A binder for this site had to pack against exposed rings and a small hydrophobic patch while also satisfying the glutamines and charged side chains around them. Covering such polar groups strips away their water, a cost that must be repaid with well-placed hydrogen bonds or salt bridges. The site belonged to an archaeal HTH cro/C1-type domain-containing protein. Every structure and every effect on binding described here was computed, not measured.

Target sequence: MQMLCEKLAKFSIPAVRIAVSDTLYGNYKFSQETIASKLGVAQPAVYKYLRGKYSERVSMVTNFIKSNGIHEPIAKAIISGSDTLKVQEMIERLASSRKVSAYCNSLIKSGK

Starting minibinder, 82 residues: NLSASEIKAEYERQAENLRALIERVKASNLSEEQKSELIEYLEDQIKDAENREDESPDVEFPIDNYPGAARYVEKQIEAAEQ

Predicted complex (target, then binder):
Amino acid sequence: MQMLCEKLAKFSIPAVRIAVSDTLYGNYKFSQETIASKLGVAQPAVYKYLRGKYSERVSMVTNFIKSNGIHEPIAKAIISGSDTLKVQEMIERLASSRKVSAYCNSLIKSGK
Amino acid sequence: NLSASEIKAEYERQAENLRALIERVKASNLSEEQKSELIEYLEDQIKDAENREDESPDVEFPIDNYPGAARYVEKQIEAAEQ
């Protein structure tokens, strides 16, 4: 049973989406509707990402991603016109990467 | 070239439009779970509009957001009717 891996994905996938959303909205002035389309998520989810409506653990993983620039290749791919399927593949790969998974695991061990 | 009072009045108009849309959600064919999710989404938008204290003239984000939220919810209602 891979319950720990499933828990990591519950934090890391949203965290990558939030980091990308913050970049697209803040730096490139994309509307929430456009961000939702580019990420392949429902528009209310993007609203929650941009308004900080998520857990402290997701916030910590998001800050880790932003501090390390881990989200930047995805933001660049969206700006360059990559389709939604490609973007989703990049998000999943990054969210499950060794670096992000190790950070998420360290948070779980510390009780955060 | 809107004044601060004109911007505030526009936020209030958008909040009233969203309240009317909440009533349409309640009356729709959506499931109770979908109604709850959409009403919460719209109520958050209304709260943001009514509690807005940043009157910066170059911030178009909140005003544009409310019509976008309305369009999204209207599409969900229409989809449930098909």

At the start, the binder's second helix set Tyr41, Asp44, Gln45 and Asp48 around target Tyr47, and a loop placed Phe61 against target Gln32 and Leu50. The third helix met target Gln32, Glu33, Gln43 and Pro44. Each candidate was made from, and compared with, the best design so far, called the baseline.

## Candidate 1: D64E and K75R

With D64E and K75R in the third helix, the candidate scored above the starting design. Lys75 had only grazed target Glu33, whereas Arg75 formed a salt bridge with it, plausibly through its longer reach and broad guanidinium group. Position 64 had no steady contact before or after, although its contribution was not tested separately. Both changes entered the baseline.

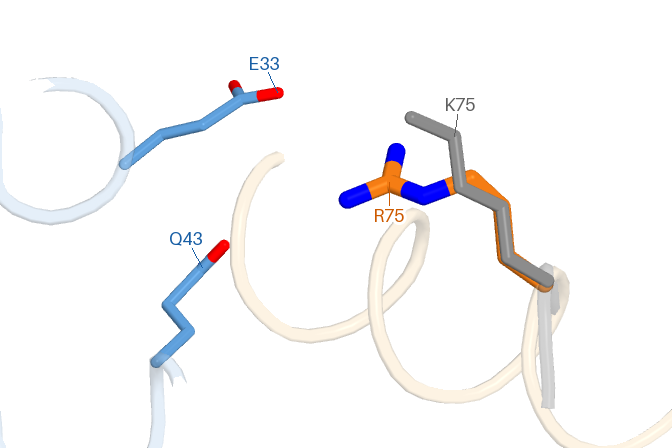
K75R near target Glu33 and Gln43, with the old side chain gray, the new one orange and target residues blue. These views use one predicted model apiece and draw its polar contacts as dashes; only those that persist from model to model count as bonds in the text.

## Candidate 2: F61L and R75Q

F61L and R75Q reduced predicted binding. In the baseline, loop residue Phe61 lay against target Tyr47, Leu50 and Arg51, while Arg75 paired with target Glu33. The candidate could not be placed reliably on the target, but leucine's smaller surface and glutamine's lack of charge were both possible causes. Neither change was kept.

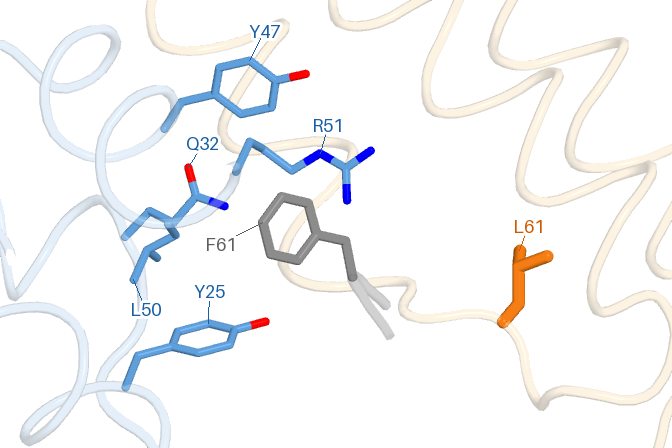
F61L laid onto the baseline pose, among target Tyr25, Gln32, Tyr47, Leu50 and Arg51.

## Candidate 3: E40Y and Q45Y

E40Y and Q45Y added two tyrosines to the second helix, and the result scored far below the baseline. Glu40 had made no lasting contact, while Gln45 had rested on target Tyr47. A rigid ring at position 45 may have crowded that tyrosine, though no dependable pose emerged to show it.

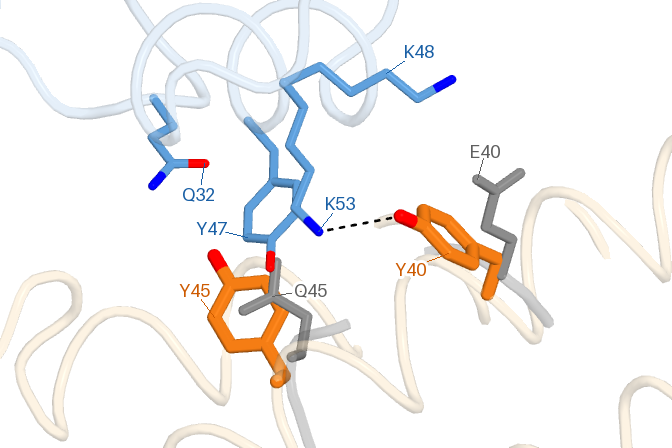
E40Y and Q45Y with target Gln32, Tyr47, Lys48 and Lys53.

## Candidate 4: F61V and Y72L

After F61V and Y72L, predicted binding was sharply reduced. Two binder rings disappeared together: Phe61 from target Tyr47, Leu50 and Arg51, and third-helix Tyr72 from target Gln43 and Pro44. The smaller aliphatic replacements probably covered these surfaces poorly, but their placement remained uncertain.

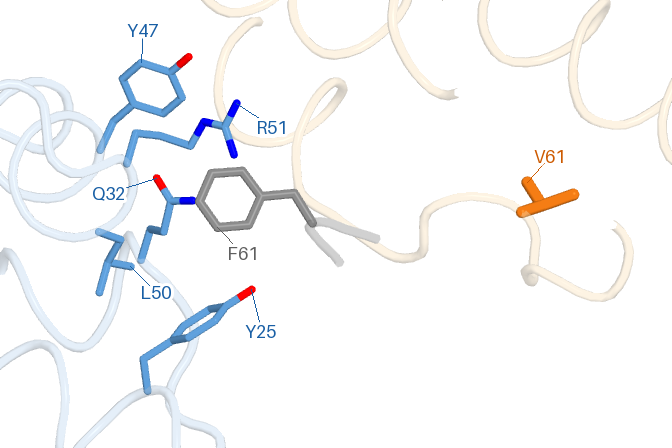
F61V overlaid on the baseline pose, with target Tyr25, Gln32, Tyr47, Leu50 and Arg51.

## Candidate 5: Q45Y and F61Q

The combination of Q45Y and F61Q scored below the baseline. Both original residues had touched target Tyr47, so one of its neighbors grew bulkier while another became polar. Either change could have disturbed the packing, and the modelled complex was too uncertain to suggest which.

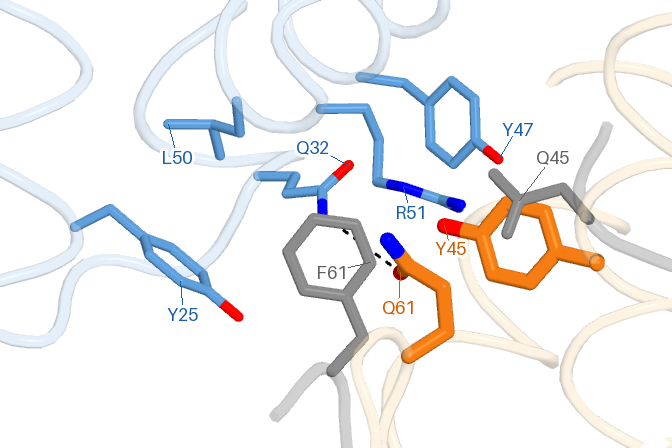
F61Q and Q45Y beside target Tyr25, Gln32, Tyr47, Leu50 and Arg51.

## Candidate 6: Y41I and E60W

Y41I in the second helix and E60W in the loop greatly reduced predicted binding. Tyr41 had covered target Pro44 and Tyr47, whereas Glu60 had merely brushed target Tyr25. No trustworthy pose was found. Aromatic faces pack well against proline, so isoleucine may have been a poor substitute, but the bulky tryptophan could also have interfered.

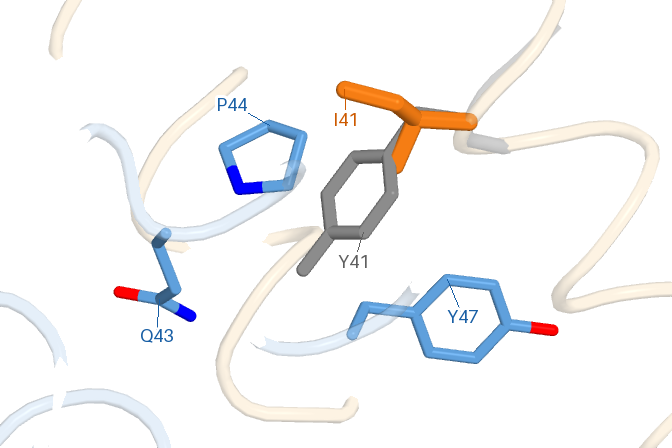
Y41I superimposed on the baseline pose, near target Gln43, Pro44 and Tyr47.

## Candidate 7: E40Q and D48T

Carrying E40Q and D48T, this candidate scored far below the baseline. Glu40 had no regular partner, but Asp48 had hydrogen-bonded to target Tyr47 and formed a salt bridge with target Arg51. Threonine is uncharged and less suited to a helix, which offered a likely explanation, although the new contacts could not be resolved.

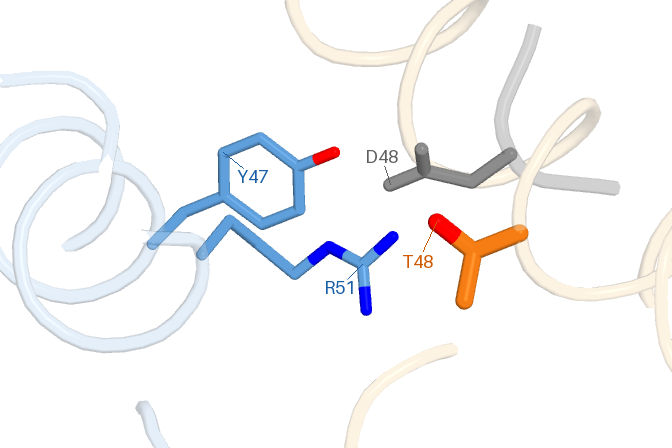
D48T with target Tyr47 and Arg51.

## Candidate 8: D44E and A69E

D44E and A69E left predicted binding much reduced. Asp44 had contacted target Tyr47 through packing and a backbone hydrogen bond, and had paired with target Lys53. Third-helix Ala69 had scarcely reached target Gln43. With no reliable pose, both a longer acid at position 44 and a partly buried charge at position 69 remained suspects. Candidate 1 was still the baseline.

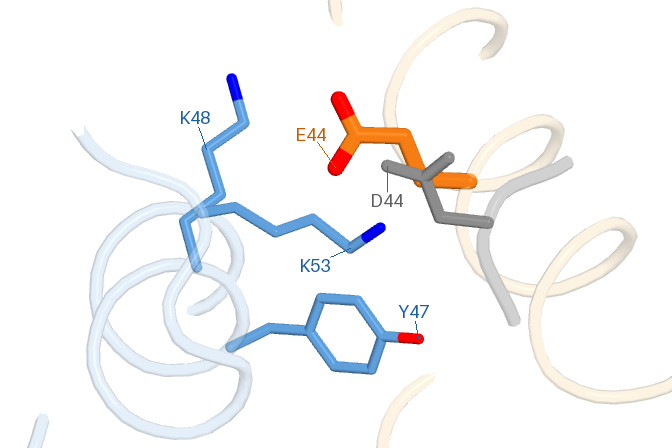
D44E near target Tyr47, Lys48 and Lys53.

## Candidate 9: Q45M and N65D

With Q45M and N65D, predicted binding was greatly improved. Met45 lay against target Tyr47 as glutamine had, but offered a flexible, nonpolar surface suited to an aromatic ring. In the third helix, the baseline's Asn65 had only skimmed target Tyr25 and Gln32. Asp65 packed against Gln32 and hydrogen-bonded to both its side chain and its backbone, consistent with carboxylate being a strong acceptor.

Binder Tyr41 also gained hydrogen bonds to target Gln32 and Gln43, while Asp44 lost its backbone bond to target Tyr47. The two changes could not be credited separately, and both were carried forward.

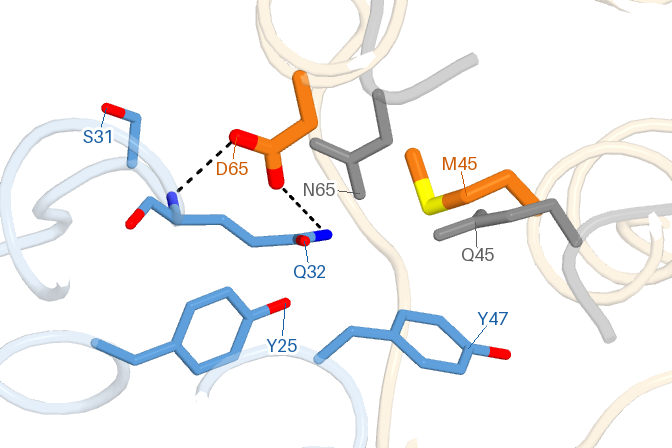
N65D and Q45M among target Tyr25, Ser31, Gln32 and Tyr47.

## Candidate 10: F61Y and R71L

The candidate with F61Y and R71L scored far below the new baseline. Phe61 had by now spanned target Tyr25, Gln32, Tyr47, Leu50 and Arg51. Tyr61 retained only Tyr47 and Arg51, perhaps because its hydroxyl fitted poorly there. In the third helix, Leu71 gave up the salt bridge to target Glu33 without finding another steady contact, and binder Tyr41 lost its hydrogen bond to target Gln32.

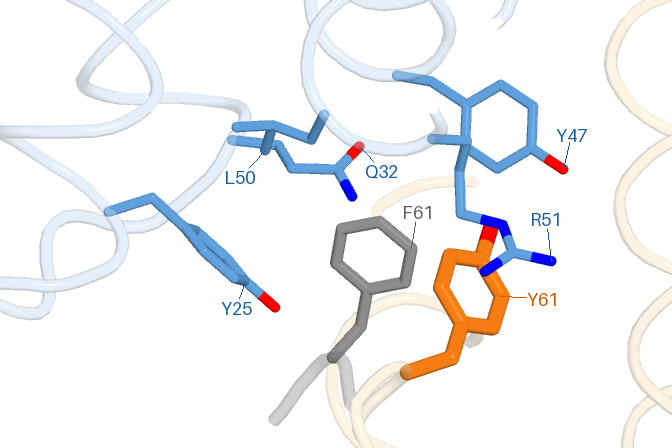
F61Y with target Tyr25, Gln32, Tyr47, Leu50 and Arg51.

## Candidate 11: D44Y and F61L

Pairing D44Y with F61L reduced predicted binding. Tyr44 still touched target Tyr47 and Lys53, but simple packing replaced the salt bridge to the lysine. Leu61 kept target Tyr47 and Arg51 while losing Tyr25, Gln32 and Leu50, suggesting that hydrophobicity could not substitute for phenylalanine's shape. The pair was discarded.

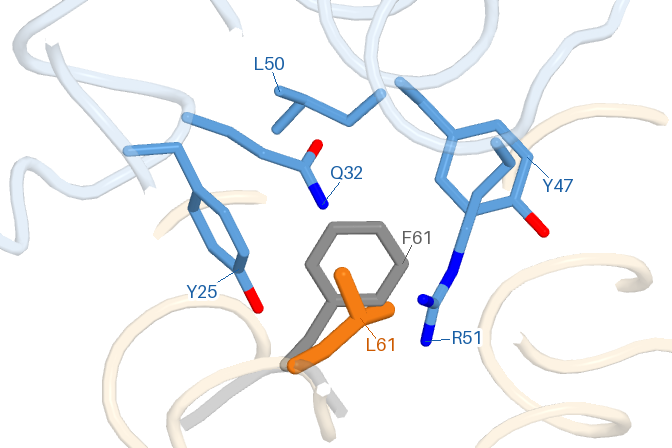
F61L among target Tyr25, Gln32, Tyr47, Leu50 and Arg51.

## Candidate 12: E40D and P62S

E40D and P62S improved predicted binding. In the loop, Pro62 had hardly touched target Tyr25, whereas Ser62 made a backbone hydrogen bond to it. Replacing proline frees a backbone NH and loosens the chain, which may have allowed this fit. Asp40 lost the faint contact that Glu40 had with target Lys53.

Binder Asp65 gained a hydrogen bond to target Tyr25, but Tyr41 lost its bonds to target Gln32 and Gln43, and Asp48 its bond to target Tyr47. Despite those losses, the pair became part of the baseline.

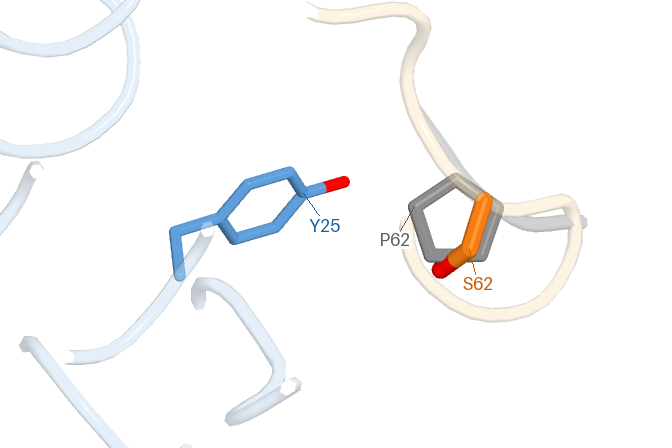
P62S beside target Tyr25.

## Candidate 13: G68N and A69E

G68N and A69E produced a candidate that scored far below the baseline. Gly68 had made a backbone hydrogen bond to target Gln43, which Ala69 touched lightly. Larger side chains may have blocked this close approach of the third helix, although no convincing arrangement was predicted.

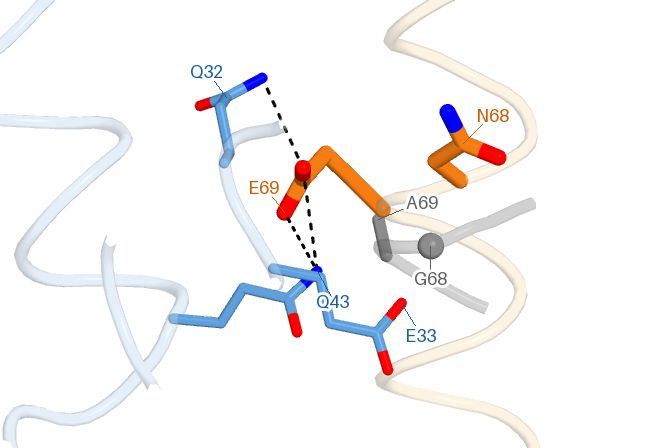
A69E and G68N near target Gln32, Glu33 and Gln43.

## Candidate 14: D40E and D65N

D40E and D65N restored two starting residues, and predicted binding was reduced. Position 40 had no steady partner either way. Asn65 kept its packing on target Gln32 and the bond to that residue's backbone, but lost the side-chain bond and its contacts with target Tyr25.

Binder Phe61 also left target Gln32 and Tyr47, and Val59 lost a backbone bond to target Arg51, though Asp48 regained its bond to Tyr47. Together with candidate 9, this pointed toward aspartate at position 65 without isolating it.

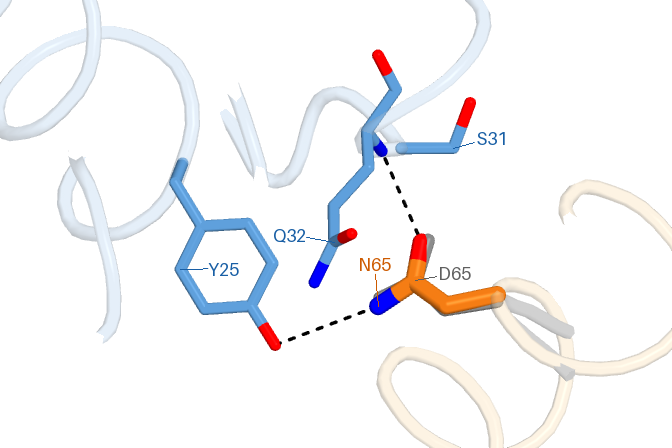
D65N with target Tyr25, Ser31 and Gln32.

## Candidate 15: F61W and E64P

With F61W and E64P, the design scored far below the baseline, and the binder shifted on the target. Trp61 exchanged phenylalanine's broad contacts for packing and a backbone bond with target Tyr25 alone. Glu64 had rested on target Ser31, while Pro64 only grazed Gln32 and Tyr47.

Binder Val59, Ser62 and Asp65 lost hydrogen bonds, and although Asp44 and Asp48 gained contacts, binder Arg52 came near the like-charged target Arg51. An oversized ring or proline's backbone constraint could have driven the move.

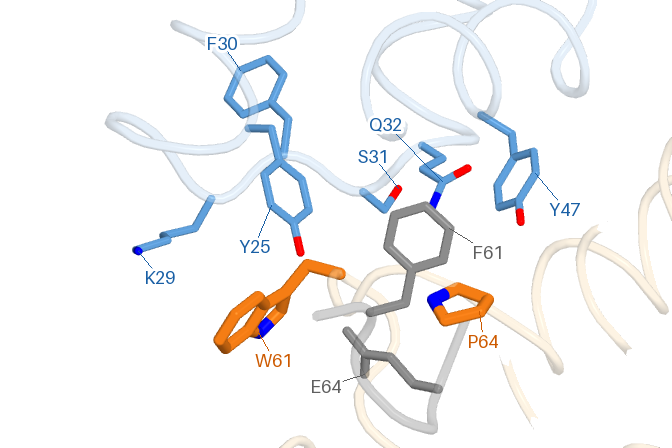
F61W and E64P, with the old binder laid onto the new pose, near target Tyr25, Ser31, Gln32 and Tyr47.

## Candidate 16: Y41F and E64T

Y41F and E64T strongly reduced predicted binding. Phe41 preserved the packing on target Pro44 and Tyr47, while Thr64 left target Ser31 and just reached Gln32. The pose moved: binder Asp44 and Asp48 gained polar contacts, but Asp44 and Phe61 lost packing, and Val59 lost its bond to target Arg51. The local contacts did not readily explain so large a drop.

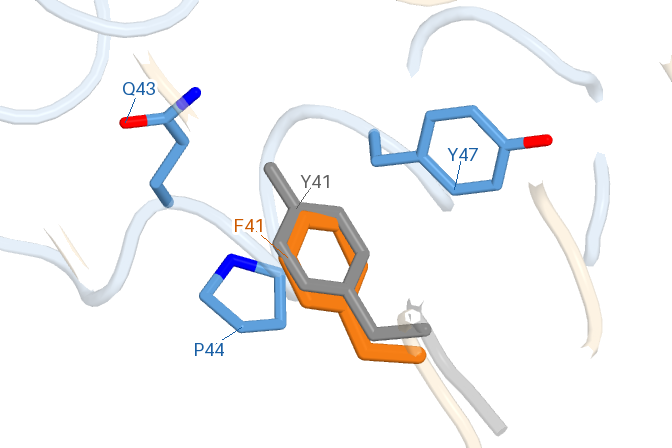
Y41F beside target Gln43, Pro44 and Tyr47.

## Candidate 17: D48E and A69N

The candidate bearing D48E and A69N scored below the baseline. Glu48 maintained the salt bridge to target Arg51, and Asn69 replaced alanine's slight contact with hydrogen bonds to target Gln32 and Gln43. Binder Asp44 also gained bonds to target Tyr47. However, Asp65 lost a bond to Gln32 and Val59 its bond to Arg51, so the new interactions may have displaced more useful ones.

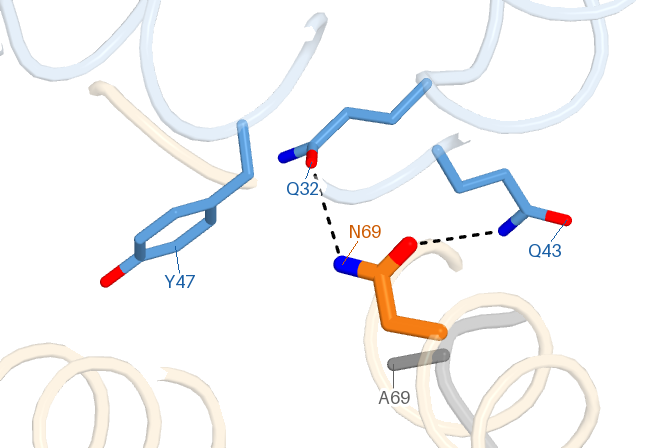
A69N with target Gln32, Gln43 and Tyr47.

## Candidate 18: D44R and D65L

Following D44R and D65L, predicted binding was severely reduced. Asp44 had leaned on target Tyr47, and Asp65 had hydrogen-bonded to target Tyr25 and Gln32. The complex could not be modelled with confidence. A leucine side chain cannot make those bonds, and arginine may have been repelled by target Arg51 and Lys53.

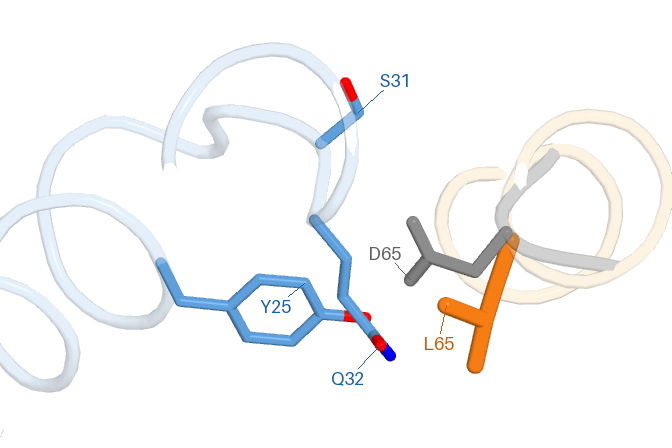
D65L laid onto the baseline pose, near target Tyr25, Ser31 and Gln32.

## What the predictions favored

Candidate 12 was the best overall, scoring far above the start with a confidently predicted interface. It carried E40D, Q45M, P62S, D64E, N65D and K75R.

Final sequence: NLSASEIKAEYERQAENLRALIERVKASNLSEEQKSELIDYLEDMIKDAENREDESPDVEFSIEDYPGAARYVERQIEAAEQ

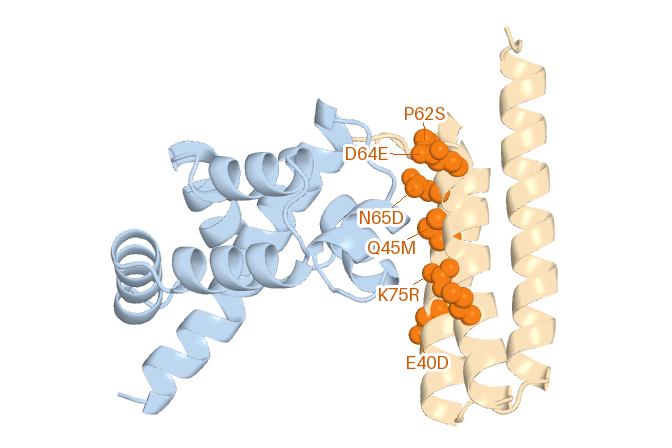
The final complex, with the target pale blue, the binder pale orange and side chains that differ from the start as orange spheres.

Because changes always came in pairs, the preferences at single positions were inferences. The predictions favored surrounding target Tyr47 with binder Tyr41, a short Asp44 and a flexible, nonpolar Met45, while Tyr72 covered target Gln43 and Pro44. Binder Phe61 linked that region to target Tyr25, Gln32, Leu50 and Arg51. Every candidate that replaced it, whether with a smaller, larger or more polar residue, scored below its baseline.

Around this packing, the predictions favored complementary polar groups: binder Asp48 opposite target Arg51, Arg71 and Arg75 opposite target Glu33, and Asp65 bonded to target Tyr25 and Gln32. They also favored a loop able to make backbone bonds at Val59 and Ser62, and small residues at binder positions 68 and 69 near target Gln43. They disfavored designs that removed the interface rings or those charges, put tyrosine at position 45, gave up Glu64's contact with target Ser31, or added hydrogen bonds at the expense of those made by Val59 and Asp65.